The target was a winged helix-turn-helix transcriptional regulator from Rhizobium.

Target sequence: MQRAAAAQSDFLGIMANRHRLHILFLLLESEHSVRDLMRELNETPVGVSRHLTILRDNNIVRSRRCGKNVRYSLTCPNTVQMVKAIAEICCQRDKEVEEE

Starting binder sequence: SDELLEDVAVLIAYAKILIKLLESGQISAKKAKKLLKQQAKKLIGNNSDPKDQDIIVRVMILLMKVIEEVNKELEKQ

Computed backbone of the complex, before any changes:
């Protein structure tokens, strides 16, 4: 369907940034705080917050308050199916050595 | 690695451009796939890690499937 194809194209744009890809891969595994993401990406709070705003505005991530911290998670696995596919390919790097 | 993620992001960005051109009728699906392959080869040539090179190939294959899915949807119209 044309809407499904258009959604895939729009989502490609969201993934077309190394920091946003990295954030998405981390969030596939678990919730993360901004501090966690700063550490993993080796980025400033402003830099991380900018990417999270883009992801949230596009309904890719959601936030919730957890005490003094804000934690981010993926909104729905079905809307990020392509992220999962790419993450699996990137993680298969380690399996390549043992598989034959 | 930061280099791998940058290469993957570049390939994804290029695939999005190709899909837009395909949707507008400016290129064929065959041309789009050829151009994507050429871009992936360029990225592979600039990457020194054979494992990262293989990952780039696998992402390229996934994106070629996306291009074919878009093409099939366009043909149904």
């Amino acid at each position: 369907m044309q809407r499904a194809a258009a959604a895939q194209s729009d989502f490609l744009g969201i993934m077309a940034n190394r920091h946003r890809l990295h954030i998405l891969f981390l969030l596939l595994e678990s919730e993360h705080s901004v501090r966690d993401l700063m550490r993993e990406l080796n980025e400033t709070p402003v830099g991380v917050s900018r990417h999270l705003t883009i992801l949230r505005d596009n309904n890719i991530v959601r936030s919730r308050r957890c005490g003094k911290n804000v934690r981010y998670s993926l909104t729905c696995p079905n809307t990020v199916q392509m992220v999962k596919a790419i993450a699996e390919i990137c993680c298969q790097r380690d399996k390549e050595v043992e598989e034959e | 690695s930061d280099e791998l993620l940058e290469d993957v992001a570049v390939l994804i960005a290029y695939a999005k451009i190709l899909i837009k051109l395909l949707e507008s009728g400016q290129i064929s699906a065959k041309k789009a796939k050829k151009l994507l392959k050429q871009q992936a080869k360029k990225l592979i040539g600039n990457n020194s890690d054979p494992k990262d090179q293989d990952i780039i190939v696998r992402v390229m294959i996934l994106l070629m499937k996306v291009i074919e899915e878009v093409n099939k949807e366009l043909e149904k119209q």

All structures, and every judgment that a mutation strengthened, weakened or preserved binding, were computed rather than measured.

In terms of predicted binding, E6Q left the binder on par with the baseline, the starting design. On binder helix 1, glutamine lay against target R18 as glutamate had, suggesting that the negative charge was dispensable. Binder V66 lost contact with target M82 at no apparent cost.

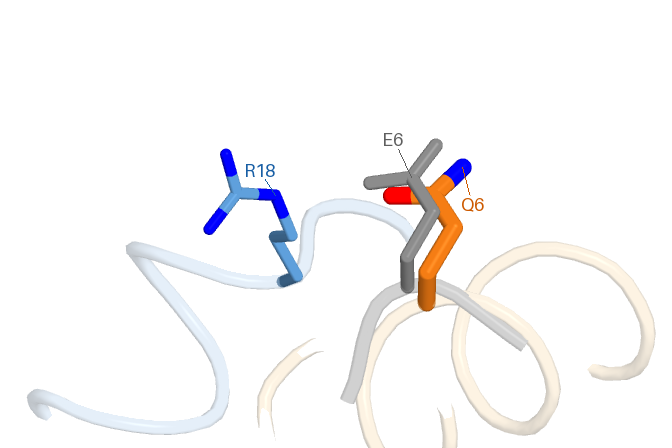
E6Q beside target R18, with the old side chain in gray, the new one in orange and the target in blue. Each close-up shows one of several predicted models, with close polar atoms joined by dashes; the description keeps to bonds found in a majority of the models.

According to the prediction, the E23Q/D49F/V59T mutant bound far worse than the baseline, and it could not be placed reliably. Binder E23 had grazed target A5 and A6, loop residue D49 had no steady partner, and V59 on helix 3 had rested against target I89. A hydroxyl may have disturbed that hydrophobic contact, but no mutation was isolated.

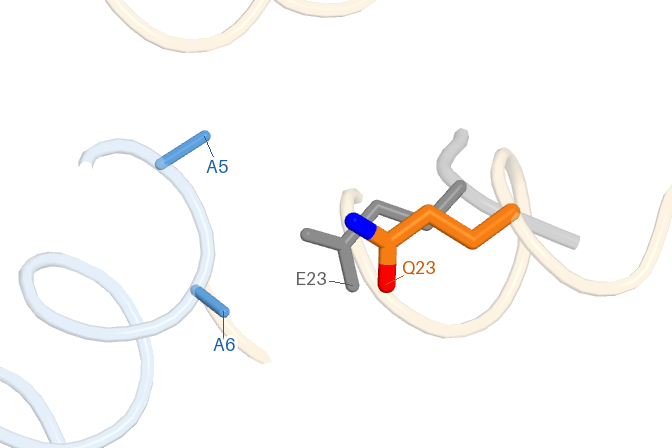
E23Q near target A5 and A6, overlaid on the baseline pose.

The computed binding verdict for E73K was no change. Neither side chain at this helix 3 position engaged the target consistently, which probably explained why charge reversal was tolerated.

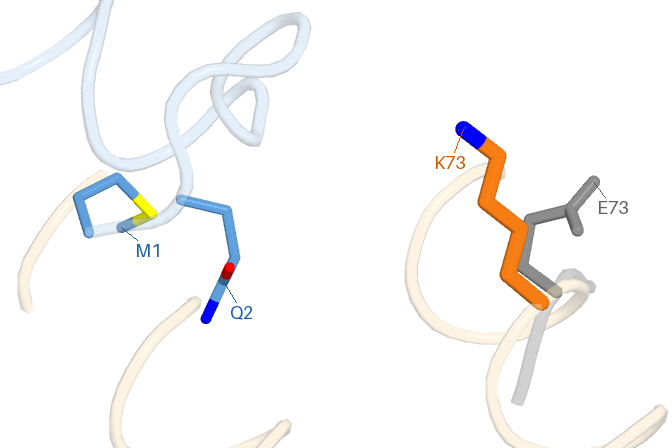
E73K with target M1 and Q2.

Judged against the baseline, I12H/K16T/K20S conferred greatly diminished predicted binding, with no dependable pose. On binder helix 1, I12 had nestled among target L12, M15, A16, L21 and I86, K16 had lain against L12 and G13, and K20 had brushed S9 and D10. Polar histidine plausibly suited the hydrophobic pocket poorly, although the other mutations may have contributed.

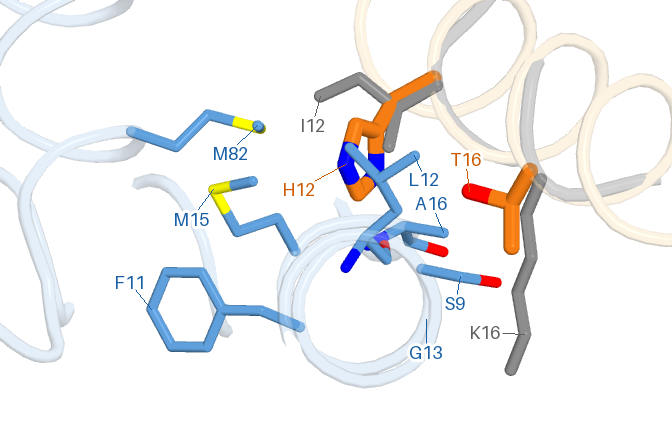
I12H and K16T near target L12, G13, M15 and A16, overlaid on the baseline pose.

For the E73D mutant, the predicted affinity held steady. Glutamate had lacked a stable partner, and the shorter aspartate only skimmed target A5 and A6, again suggesting a peripheral position.

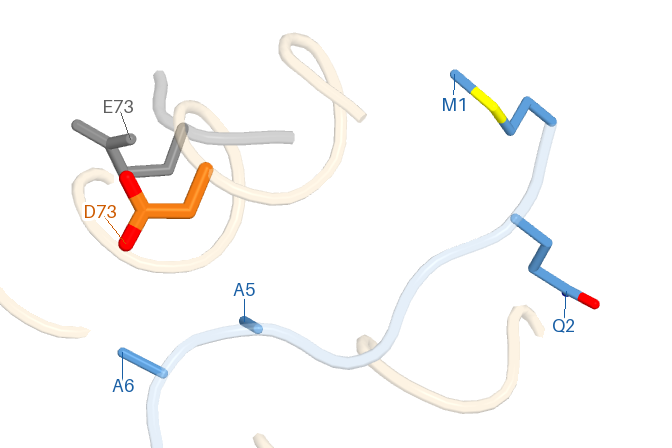
E73D with target M1, Q2, A5 and A6.

Introduced into the baseline, E6Q/A9S/E69F produced a loss in predicted binding. Binder Q6 still met target R18, and serine, like alanine, sat against the target's A16–N17 loop. On helix 3, phenylalanine replaced a hydrogen bond to target Q8 with simple packing. Because E6Q alone had been neutral, the added hydroxyl or the lost hydrogen bond was the likelier cause.

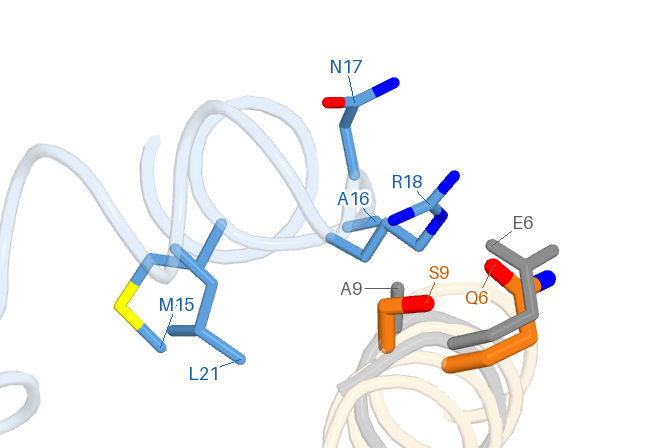
A9S and E6Q near target A16, N17 and R18.

L5W presumably made the binder far inferior to the baseline, leaving its modelled position uncertain. The leucine on helix 1 had fitted against target R18, H22 and F25, where a rigid indole ring was probably too large.

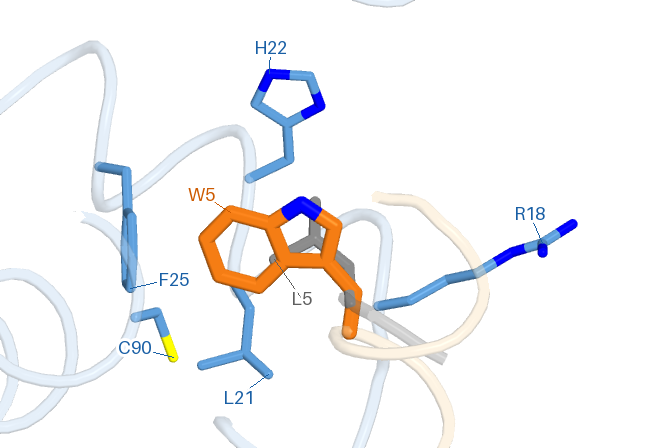
L5W among target R18, L21, H22 and F25.

The A9F mutant was predicted to bind far worse than the baseline and yielded no trustworthy complex. The alanine methyl had lain against target A16 and N17, and a phenyl ring likely prevented helix 1 from approaching this loop.

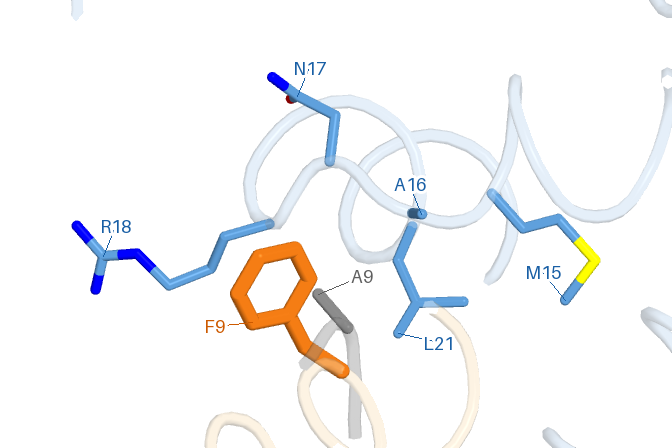
A9F beside target A16, N17 and R18.

For E6M/I12W/V66L, the computed verdict was sharply worsened binding, without a settled pose. Binder E6 had contacted target R18, I12 had occupied the pocket around target L12, M15 and L21, and V66 had met target M82. Overfilling the pocket with tryptophan was a plausible cause, though it was not tested separately.

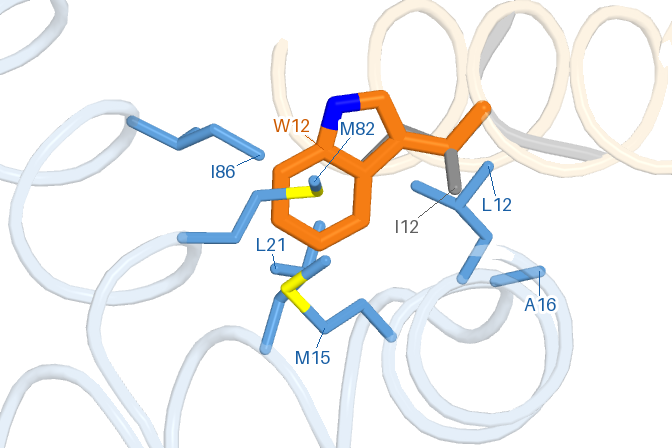
I12W among target L12, M15, A16, L21 and I86, overlaid on the baseline pose.

Relative to the baseline, L63I conferred diminished predicted binding. This helix 3 residue lost its faint contact with target L12, while binder K51 gained a salt bridge to target D94. The contacts did not readily explain the decline; branching next to the backbone may have disturbed the binder's own packing.

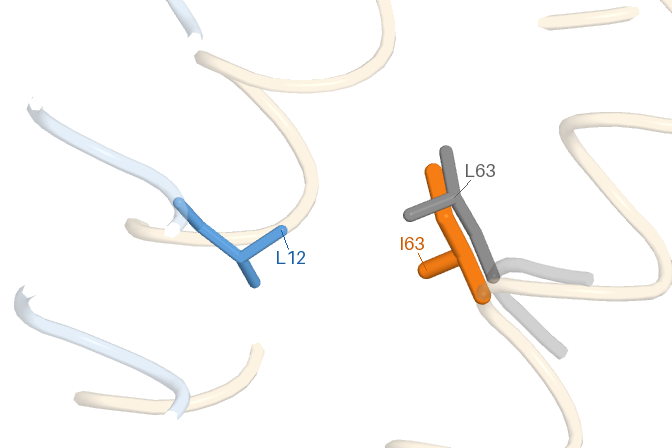
L63I near target L12.

For the I55W mutant, the predicted affinity declined steeply, and no reliable pose emerged. The isoleucine on helix 3 had fitted against target I89, C90 and R93, a site that apparently could not accommodate so bulky a ring.

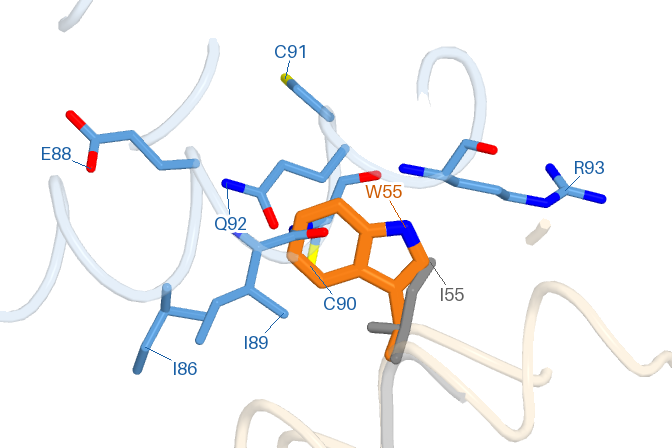
I55W near target I89, C90 and R93, overlaid on the baseline pose.

Placed in the baseline, K51A produced no net change in predicted binding. Lysine on helix 3 had no lasting partner, whereas alanine touched target R93, and binder V66 lost contact with target M82. Both differences were apparently minor or offsetting.

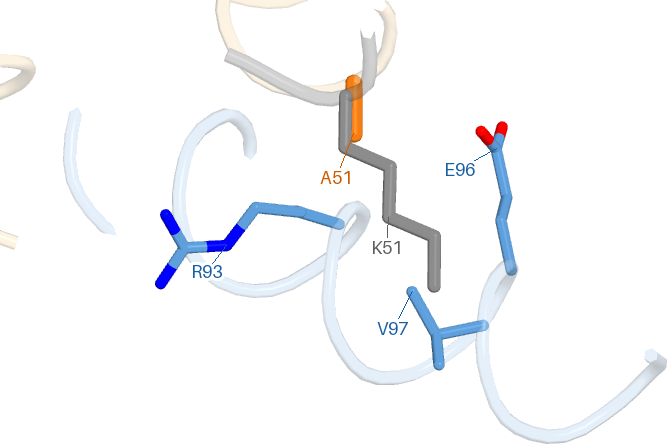
K51A with target R93, E96 and V97.

In predicted binding, L62Y made the binder superior to the baseline. Leucine on helix 3 had contacted target A85, I86 and I89; tyrosine kept A85 and I86 and exchanged I89 for M82. Its flat ring probably covered this hydrophobic helix face better. The mutant became the baseline.

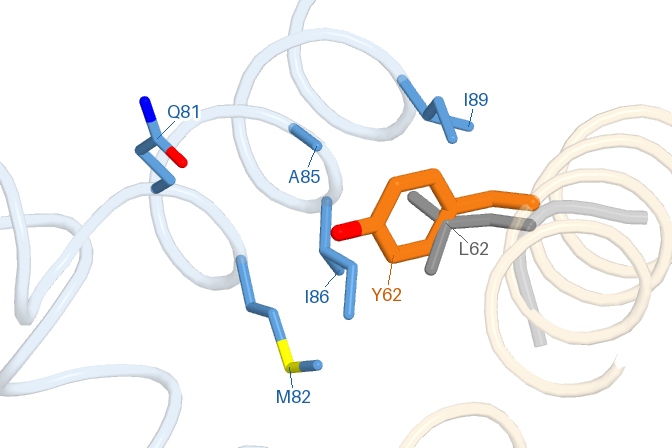
L62Y against target M82, A85, I86 and I89.

According to the prediction, the R58A mutant bound far worse than the new baseline, and its placement was unresolved. The arginine on helix 3 had lain along target I89, hydrogen-bonded to Q92 and formed a salt bridge with E96. Alanine offered neither the reach nor the charge, which likely accounted for the loss.

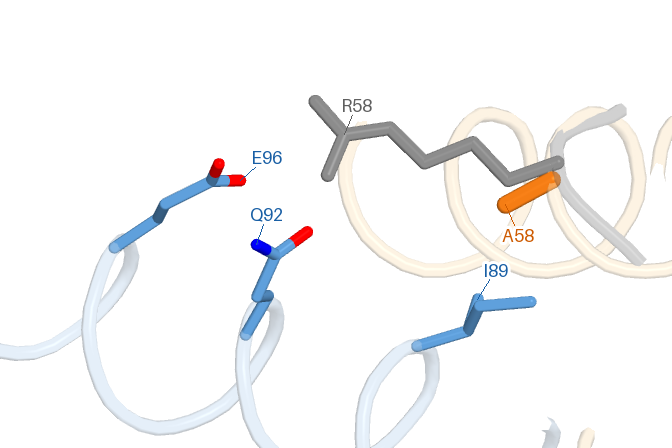
R58A with target I89, Q92 and E96, overlaid on the baseline pose.

The computed verdict for Y62M/L63V/V70F was greatly worsened binding. Binder M62 retained target I86 but lost M82 and A85, V63 still grazed target L12, and F70 added target S9 to its contact with A5. Binder K16 gained polar bonds to target S9 and D10 but left G13, while binder I12 and V66 lost target I86 and M82, respectively. Poorer hydrophobic packing may have outweighed the gains, but no single mutation could be blamed.

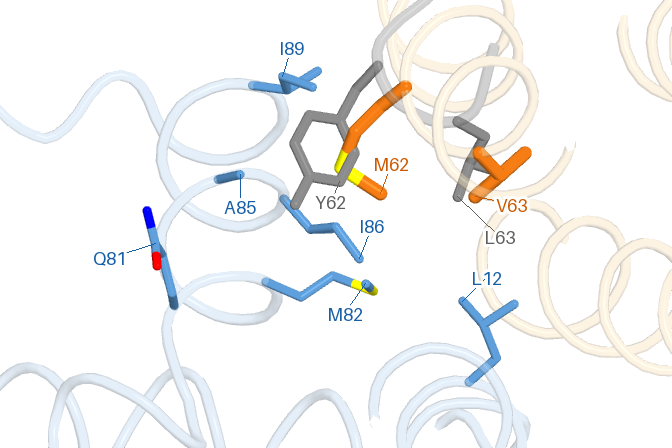
Y62M and L63V near target L12, M82, A85 and I86.

Compared with the baseline, V59F conferred greatly diminished predicted binding. Valine had touched target I89, and phenylalanine also reached I86 and C90. Binder Y62 shifted from target M82 to I89 and binder L63 settled against target L12, but binder I12 lost target I86 and binder R58 lost target I89. The ring seemed to win its contacts by displacing its neighbors.

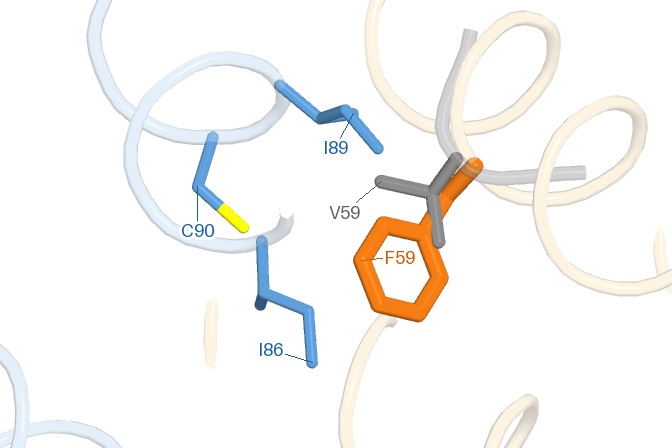
V59F against target I86, I89 and C90.

For the E23M mutant, the predicted affinity improved. Glutamate on helix 1 had only brushed target A5 and A6, whereas methionine rested against both, although binder V66 lost target M82. A flexible, nonpolar side chain probably suited these methyl groups better than a carboxylate. E23M joined L62Y in the baseline.

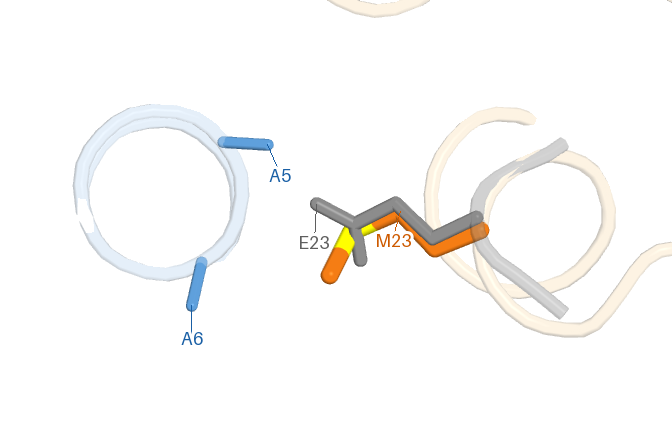
E23M against target A5 and A6.

Introduced into that baseline, E6Q/K20N/D52H produced a gain in predicted binding. Binder Q6 lay against target R18 in place of the salt bridge that E6 had formed in this background. Binder N20 hydrogen-bonded to target S9, which lysine had merely grazed, and position 52 on helix 3 remained without a steady partner. Binder K16 also bonded to target S9, and binder V66 regained target M82. With E6Q neutral earlier, the bonds to S9 were a plausible explanation, though K20N was not isolated. All three mutations were retained.

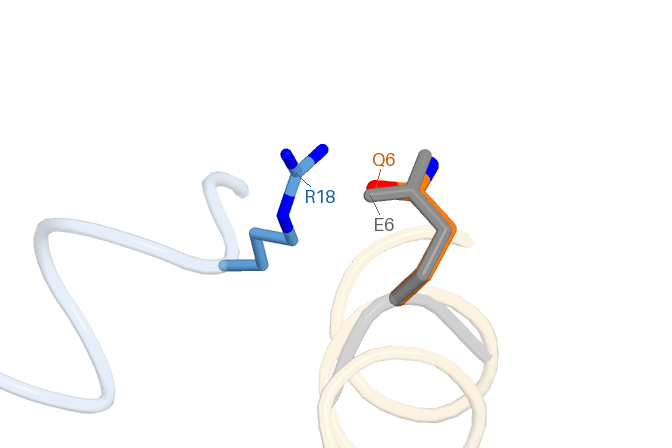
E6Q beside target R18.

The best design thus carried E6Q, K20N, E23M, D52H and L62Y. It was predicted to bind far better than the starting design, with a confidently modelled interface.

Final binder sequence: SDELLQDVAVLIAYAKILINLLMSGQISAKKAKKLLKQQAKKLIGNNSDPKHQDIIVRVMIYLMKVIEEVNKELEKQ

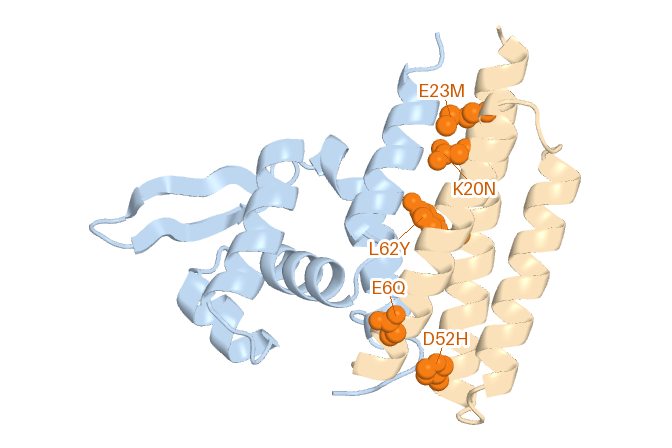
The final complex, with the target in pale blue, the binder in pale orange and the side chains that differ from the start as orange spheres.

Overall, the predictions favored a closely fitted, largely hydrophobic interface carried by binder helices 1 and 3. On helix 1, they favored leucine at position 5 against target R18, L21, H22 and F25, a small residue at 9 against the target's A16–N17 loop, and isoleucine at 12 in the pocket of target L12, M15, A16 and L21. Further along, they favored methionine at 23 over target A5 and A6 and, less certainly, hydrogen-bonding side chains at 16 and 20 facing target S9.

On helix 3, they favored compact aliphatic residues at 55 and 59 and arginine at 58 around target I89, with leucine retained at 63. Tyrosine at 62, across target M82, A85 and I86, was the only aromatic substitution predicted to help on its own. Binder positions 6, 51 and 73 tolerated the single mutations tried. The predictions argued against large rings at 5, 9, 55 and 59 and against truncating R58, and, on the weaker evidence of combined mutants, against polar residues at 12 and 59 or tryptophan at 12.